The surface this nanobody covers on its target, a copper-transporting ATPase, consists mainly of two helices and their adjoining loops, with small and hydrophobic side chains bordered by charged ones. All structures and binding effects here are model predictions, and experiments might show otherwise.

Target: MSERTLQVNGMTCEGCEASVSRILAAINGVEEVRASAPAGTVTVELSEDVPDEMLRAAVEGAGFSVAGD

Starting nanobody: QVKLEESGGGLVQAGGSLRLSCAASERLSSYFAMAWFRQAPGAEREFVAVIIWRTGKTYYADSVKGRFTISRDNAKVTVYLQMNNLKREDTAVYFCAVFLIFEDGDGLYGYQYWGQGTQVTVSS

Predicted complex (target, then binder):
């Protein structure tokens, strides 16, 4: 298992954390998701090599942005 | 319910080429990615390629970079995998997958749908 952290803008409430977590968890190879709106971070635990761009696409699909575009 | 139909698999000699196709049964604005995965006998399913629906950006597993190309038909919900310079190690069942985001009553949810797979066999 590996771990990856993304810097995510736009999460302003607890419901936003749950939404981004559910969306990322739908990606094959994502086992756990920990989102923190106060920190502006999303950490994922991966069971396989998931491309960063898949993770970015999911966050952007939820209406948030990933820093360092 | 989205149904995926893969085609184009078969038997090919090493060094050869094949083109896989995957067509989705519904055109939904909630798609965010379409991808190919593969599973060799006795192995775990592994990522091959992904195309981001709205931007057209593509990403590949290291094992296939430079040999495989994922693309899509803008007029249809269809994605292709062009496989060149095939190796015996590419022998697997190839699965097409789509990833969607839907809003439900308490927020956004992610969903995925998978095809039944198409066999690619690379011989010497």
């Amino acid at each position: 298992m590996s771990e990856r952290t993304l810097q995510v803008n736009g999460m302003t409430c607890e419901g936003c954390e749950a939404s981004v977590s559910r969306i990322l968890a739908a990606i094959n190879g994502v086992e756990e998701v920990r989102a923190s709106a106060p920190a502006g971070t999303v950490t994922v635990e991966l069971s396989e090599d998931v491309p960063d761009e898949m993770l970015r696409a999911a966050v952007e699909g939820a209406g948030f942005s990933v820093a360092g575009d | 319910q989205v149904k995926l139909e893969e085609s184009g698999g078969g038997l090919v000699q090493a060094g050869g080429s094949l083109r896989l196709s995957c067509a989705a049964s519904e055109r939904l604005s909630s798609y965010f990615a379409m991808a190919w995965f593969r599973q060799a006998p006795g192995a775990e399913r592994e990522f091959v390629a992904v195309i981001i629906w709205r931007t057209g950006k593509t990403y590949y597993a290291d094992s296939v970079k430079g040999r495989f190309t994922i693309s899509r038909d803008n007029a249809k919900v269809t994605v292709y995998l062009q496989m060149n310079n095939l190796k015996r190690e590419d022998t697997a069942v190839y699965f097409c997958a789509v990833f969607l985001i839907f809003e439900d009553g308490d927020g956004l949810y992610g969903y995925q749908y998978w095809g039944q797979g198409t066999q690619v066999t690379v011989s010497s």

Numbering runs sequentially along each chain, without an antibody scheme. Target residues are marked as such; all others are the nanobody's. Each mutant is made from and compared with the incumbent, the best design so far.

## Mutant 1

Y109 in CDR3 packs against target R22. What does Y109I do?

Prediction: The effect is negative. The mutant has no reliable pose, so its contacts are unknown, but a flat ring may suit arginine better than a branched chain does.

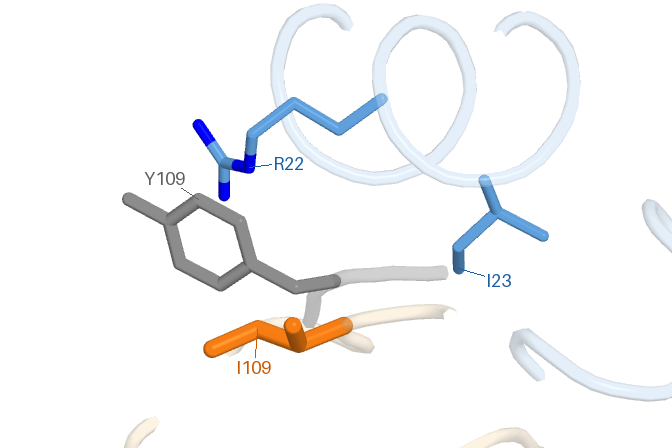
Y109I overlaid on the earlier pose near target R22 and I23, with the old side chain gray, the new one orange and target residues blue. The close-ups each come from a single predicted structure, whose polar contacts are dashed; only those that persist from model to model count as bonds in the text.

## Mutant 2

L108 in CDR3 touches target S19, I23 and A62, and its backbone hydrogen-bonds to target S19 and R22. What if L108Y accompanies Y109D, which replaces the ring against target R22?

Prediction: The effect is strongly negative, and the pose is uncertain. Crowding at 108 or lost packing at 109 could be responsible.

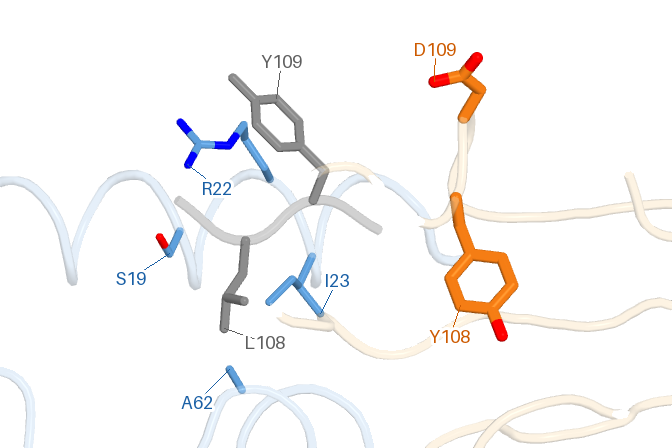
L108Y and Y109D overlaid on the earlier pose near target S19, R22, I23 and A62.

## Mutant 3

Y59 in CDR2 rests on target E53, while the backbone of D106 in CDR3 hydrogen-bonds to target R22. How do Y59F and D106E fare together?

Prediction: Conservative as they look, their effect is negative. With no dependable pose, neither the missing hydroxyl nor the longer acid can be singled out.

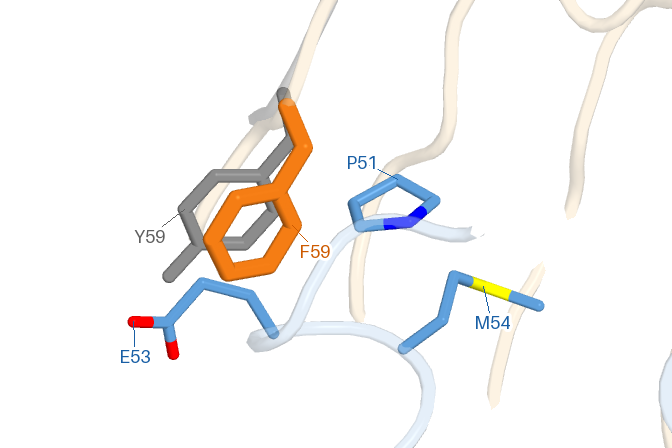
Y59F overlaid on the earlier pose near target P51, E53 and M54.

## Mutant 4

F32 in CDR1 lies against target A57 and A58. What follows from F32M?

Prediction: The effect is neutral, so the incumbent stays. M32 makes no lasting contact, but I52, Y59 and F99 reach target E60, R56 and I27, respectively, perhaps compensating.

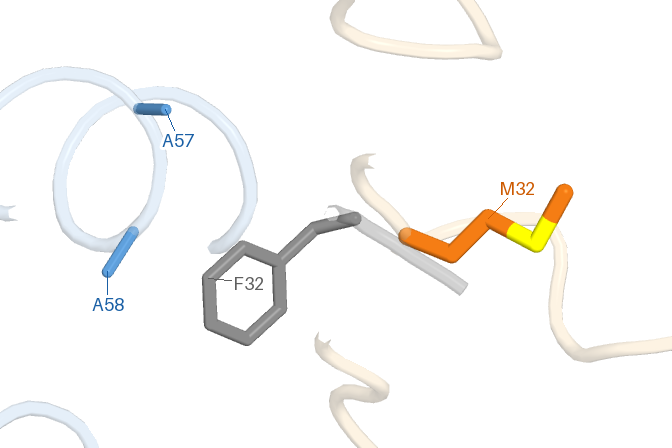
F32M beside target A57 and A58.

## Mutant 5

I52 in CDR2 packs against target A57, and G107 in CDR3 grazes target S19 and R22. What comes of I52V with G107D?

Prediction: The net effect is negligible, and neither is kept. V52 touches target A57 and E60, and Y59 gains target R56. D107 finds no stable partner, while L108 loses both backbone hydrogen bonds and its packing on target S19. Gains and losses may cancel.

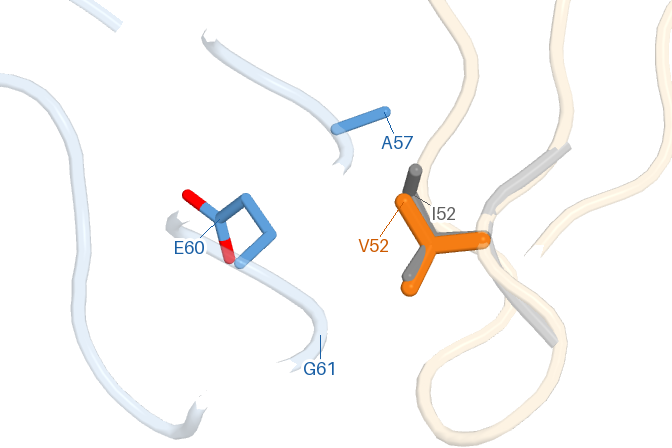
I52V near target A57, E60 and G61, with the old binder overlaid on the new pose.

## Mutant 6

Q112 in CDR3 only brushes target A26 and N28. Does Q112L matter?

Prediction: Its effect is positive, making this the incumbent. L112 merely skims target A26, so direct contact does not explain the gain. The interface may settle differently: I52, Y59 and F99 gain target E60, R56 and I23, respectively, while F32 leaves target A58 and F99 leaves target M54.

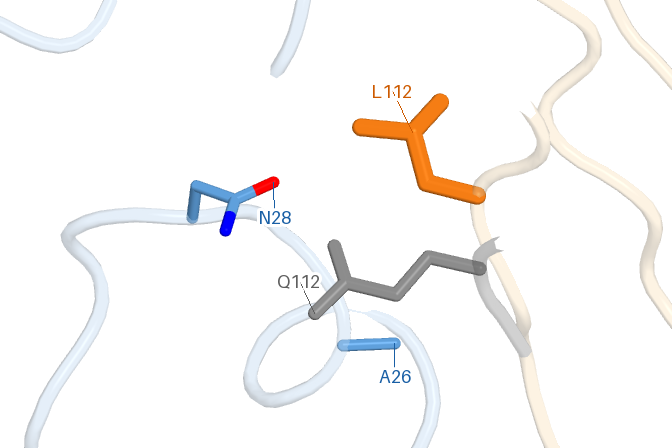
Q112L beside target A26 and N28.

## Mutant 7

A33 in CDR1 scarcely reaches target A57. What happens with A33I?

Prediction: The effect is positive, and A33I joins Q112L in the incumbent. I33 packs against target M54 and A57, and Y59 also gains target A57. The larger hydrophobic chain probably fills space that alanine leaves empty.

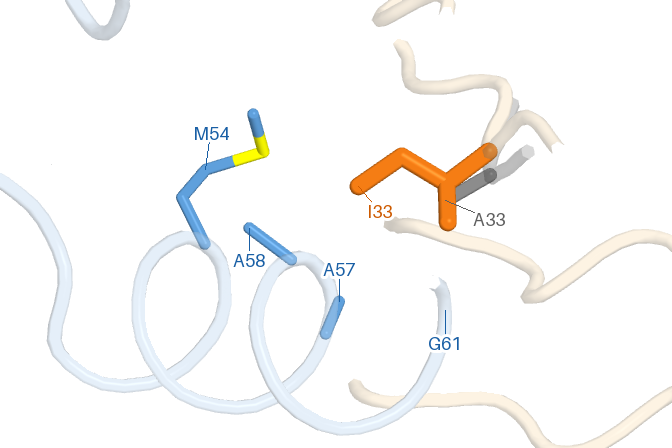
A33I near target M54, A57, A58 and G61.

## Mutant 8

G107 makes only glancing contact with target S19 and R22. How does G107T compare?

Prediction: A negative effect results, although T107 packs against target R22 and L112 gains target N28. Added contact does not explain this; the loop may prefer glycine's backbone freedom.

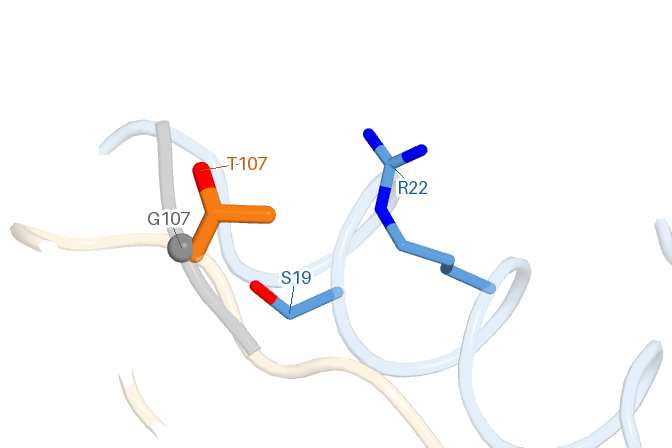
G107T beside target S19 and R22.

## Mutant 9

L108 packs against target S19 and I23, with backbone hydrogen bonds to target S19 and R22. What does L108S change?

Prediction: The effect is strongly negative. S108 keeps both bonds and touches target I23 but no longer packs against target S19. Leucine's hydrophobic bulk likely supplies something the bonds cannot.

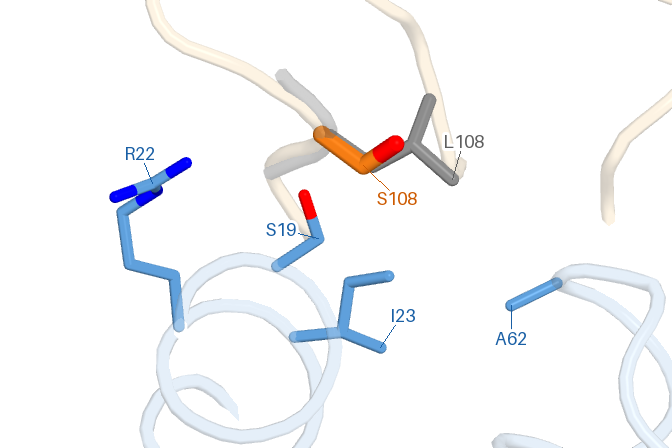
L108S near target S19, R22, I23 and A62.

## Mutant 10

With L108 still against target S19 and I23, what about L108F?

Prediction: Here the effect is negative, though less so than with serine. F108 retains the same packing partners and backbone bonds, so the difference may lie in how a rigid ring fits.

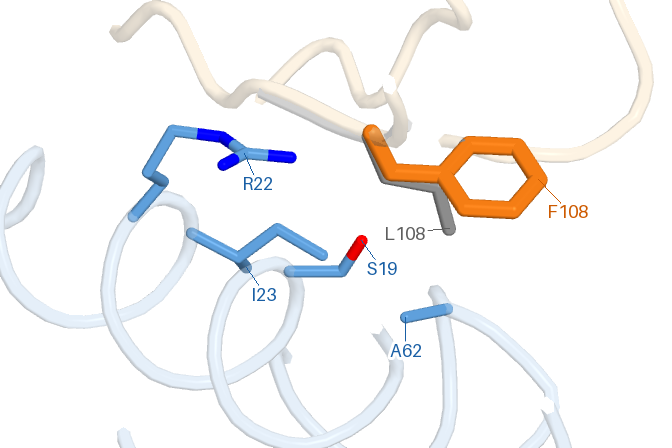
L108F near target S19, R22, I23 and A62.

## Mutant 11

I101 in CDR3 sits against target I23, G61 and A62. How does its isomer fare in I101L?

Prediction: The swap has a negative effect. L101 keeps all three partners, while L108 trades packing on target S19 for target A62. The altered branching may nudge the neighboring side chain.

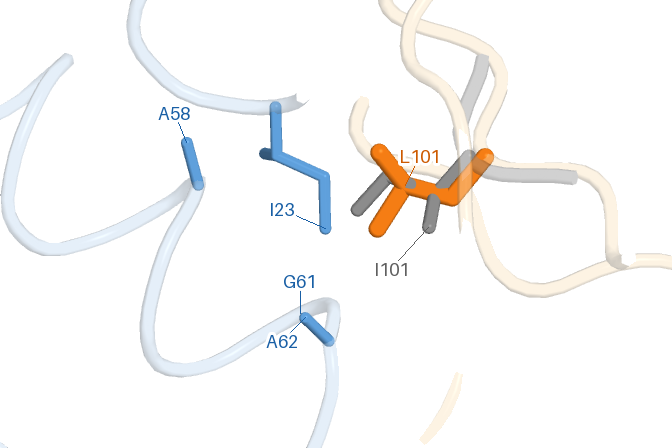
I101L near target I23, A58, G61 and A62.

## Mutant 12

I52 now contacts target A57 and E60. What is the effect of I52T?

Prediction: It is strongly negative. T52 keeps target A57 but loses target E60, while L108 gains target A62. Similarly shaped valine is tolerated in mutant 5, albeit alongside another substitution, suggesting that polarity is the problem.

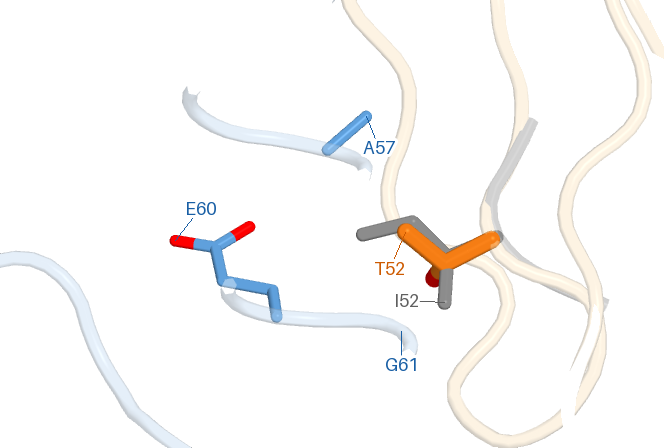
I52T near target A57, E60 and G61.

## Mutant 13

Y59 now spans target E53, R56, A57 and E60, and hydrogen-bonds to the last. Where does Y59P lead?

Prediction: It leads to a negative effect. P59 touches only target E53, and V50 loses target M54. Proline lacks tyrosine's reach and hydroxyl, and may also distort the backbone.

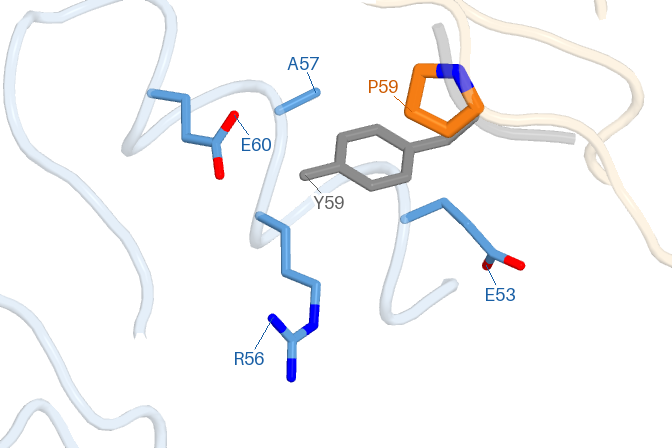
Y59P near target E53, R56, A57 and E60.

## Mutant 14

In CDR3, F99 packs against target I23, A26, I27 and A58, while Y111 hardly touches target A26. What do F99L and Y111E do together?

Prediction: Their joint effect is positive, and both enter the incumbent. L99 keeps only target I27 and A58, E111 stays marginal, and I33 gains target A58. A smaller residue at 99 may let I33 settle closer, but neither substitution can be credited alone.

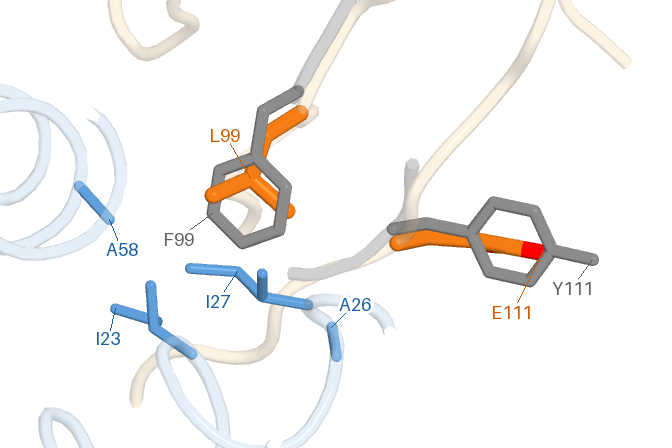
F99L and Y111E near target I23, A26, I27 and A58.

## Mutant 15

G107 still just skims target S19 and R22. How does G107W turn out?

Prediction: The effect is negative. W107 reaches target G15 and R22, but L108 loses its backbone bond to target R22. Like threonine, tryptophan may constrain the loop.

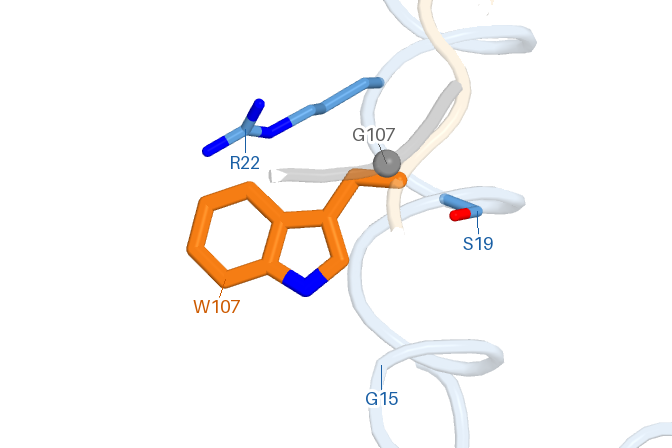
G107W near target G15, S19 and R22.

## Mutant 16

Y109 continues to rest on target R22. What results from Y109L?

Prediction: A large negative effect follows. L109 loses target R22 and only grazes target A26. Together with Y109I, this suggests that hydrophobicity cannot replace tyrosine's ring against arginine.

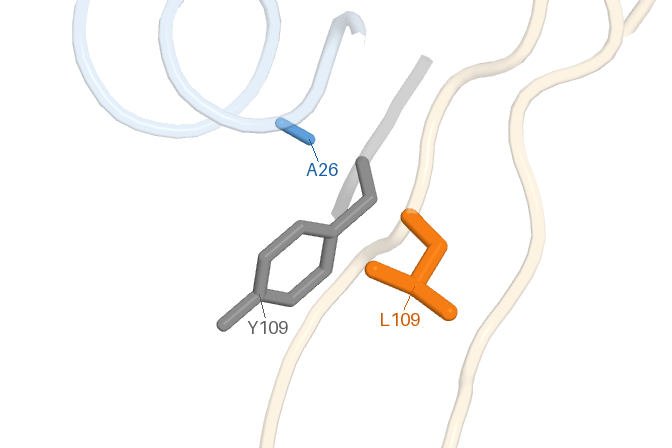
Y109L near target A26, with the old binder overlaid on the new pose.

## Mutant 17

I33 packs against target M54, A57 and A58, whereas D104 in CDR3 has no consistent target contact. What about I33L with D104E?

Prediction: The effect is essentially neutral, and the incumbent stands. L33 keeps the same partners and E104 stays unengaged, suggesting that either leucine or isoleucine can fill position 33.

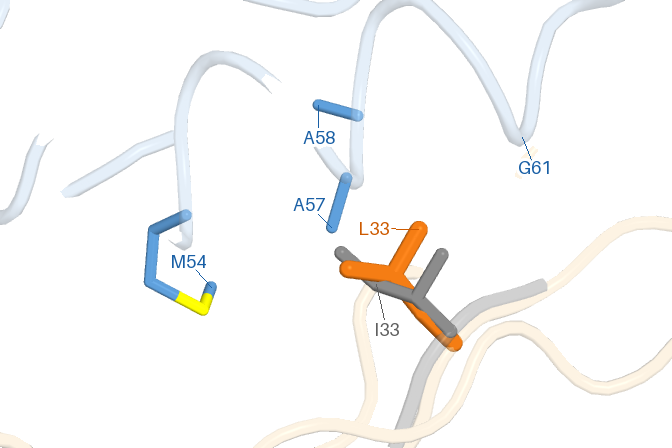
I33L near target M54, A57, A58 and G61.

## What the predictions favor

The overall best is mutant 14, carrying A33I, F99L, Y111E and Q112L. It has a confidently modelled interface and is predicted to bind far better than the start.

Final nanobody: QVKLEESGGGLVQAGGSLRLSCAASERLSSYFIMAWFRQAPGAEREFVAVIIWRTGKTYYADSVKGRFTISRDNAKVTVYLQMNNLKREDTAVYFCAVLLIFEDGDGLYGELYWGQGTQVTVSS

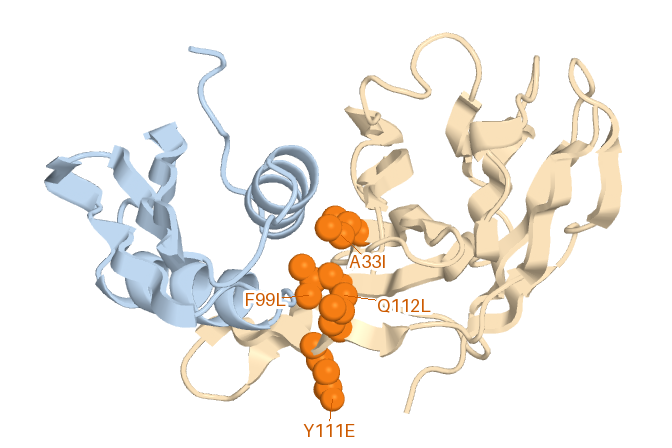
The final complex, with the target pale blue, the nanobody pale orange and the substituted side chains as orange spheres.

Across target M54, A57 and A58, the predictions favor hydrophobic cover: isoleucine or leucine at 33 and a nonpolar branched chain at 52, supported by framework F37 and F47 and by V50. Tyrosine suits 59, where it hydrogen-bonds to target E60. R54 and K57 also engage that glutamate, through its backbone and a salt bridge respectively, though neither is varied here.

Around target S19, R22 and I23, the predictions favor isoleucine at 101, glycine at 107, leucine at 108 and tyrosine at 109, with backbone hydrogen bonds from 106 and 108. L99 with E111, and L112, belong in the preferred design for less clear reasons.

The changes to avoid are threonine at 52, proline at 59, leucine at 101, threonine or tryptophan at 107, serine or phenylalanine at 108, and aliphatic replacements at 109. On this surface, side-chain shape and chemistry appear to matter more than simply adding contacts.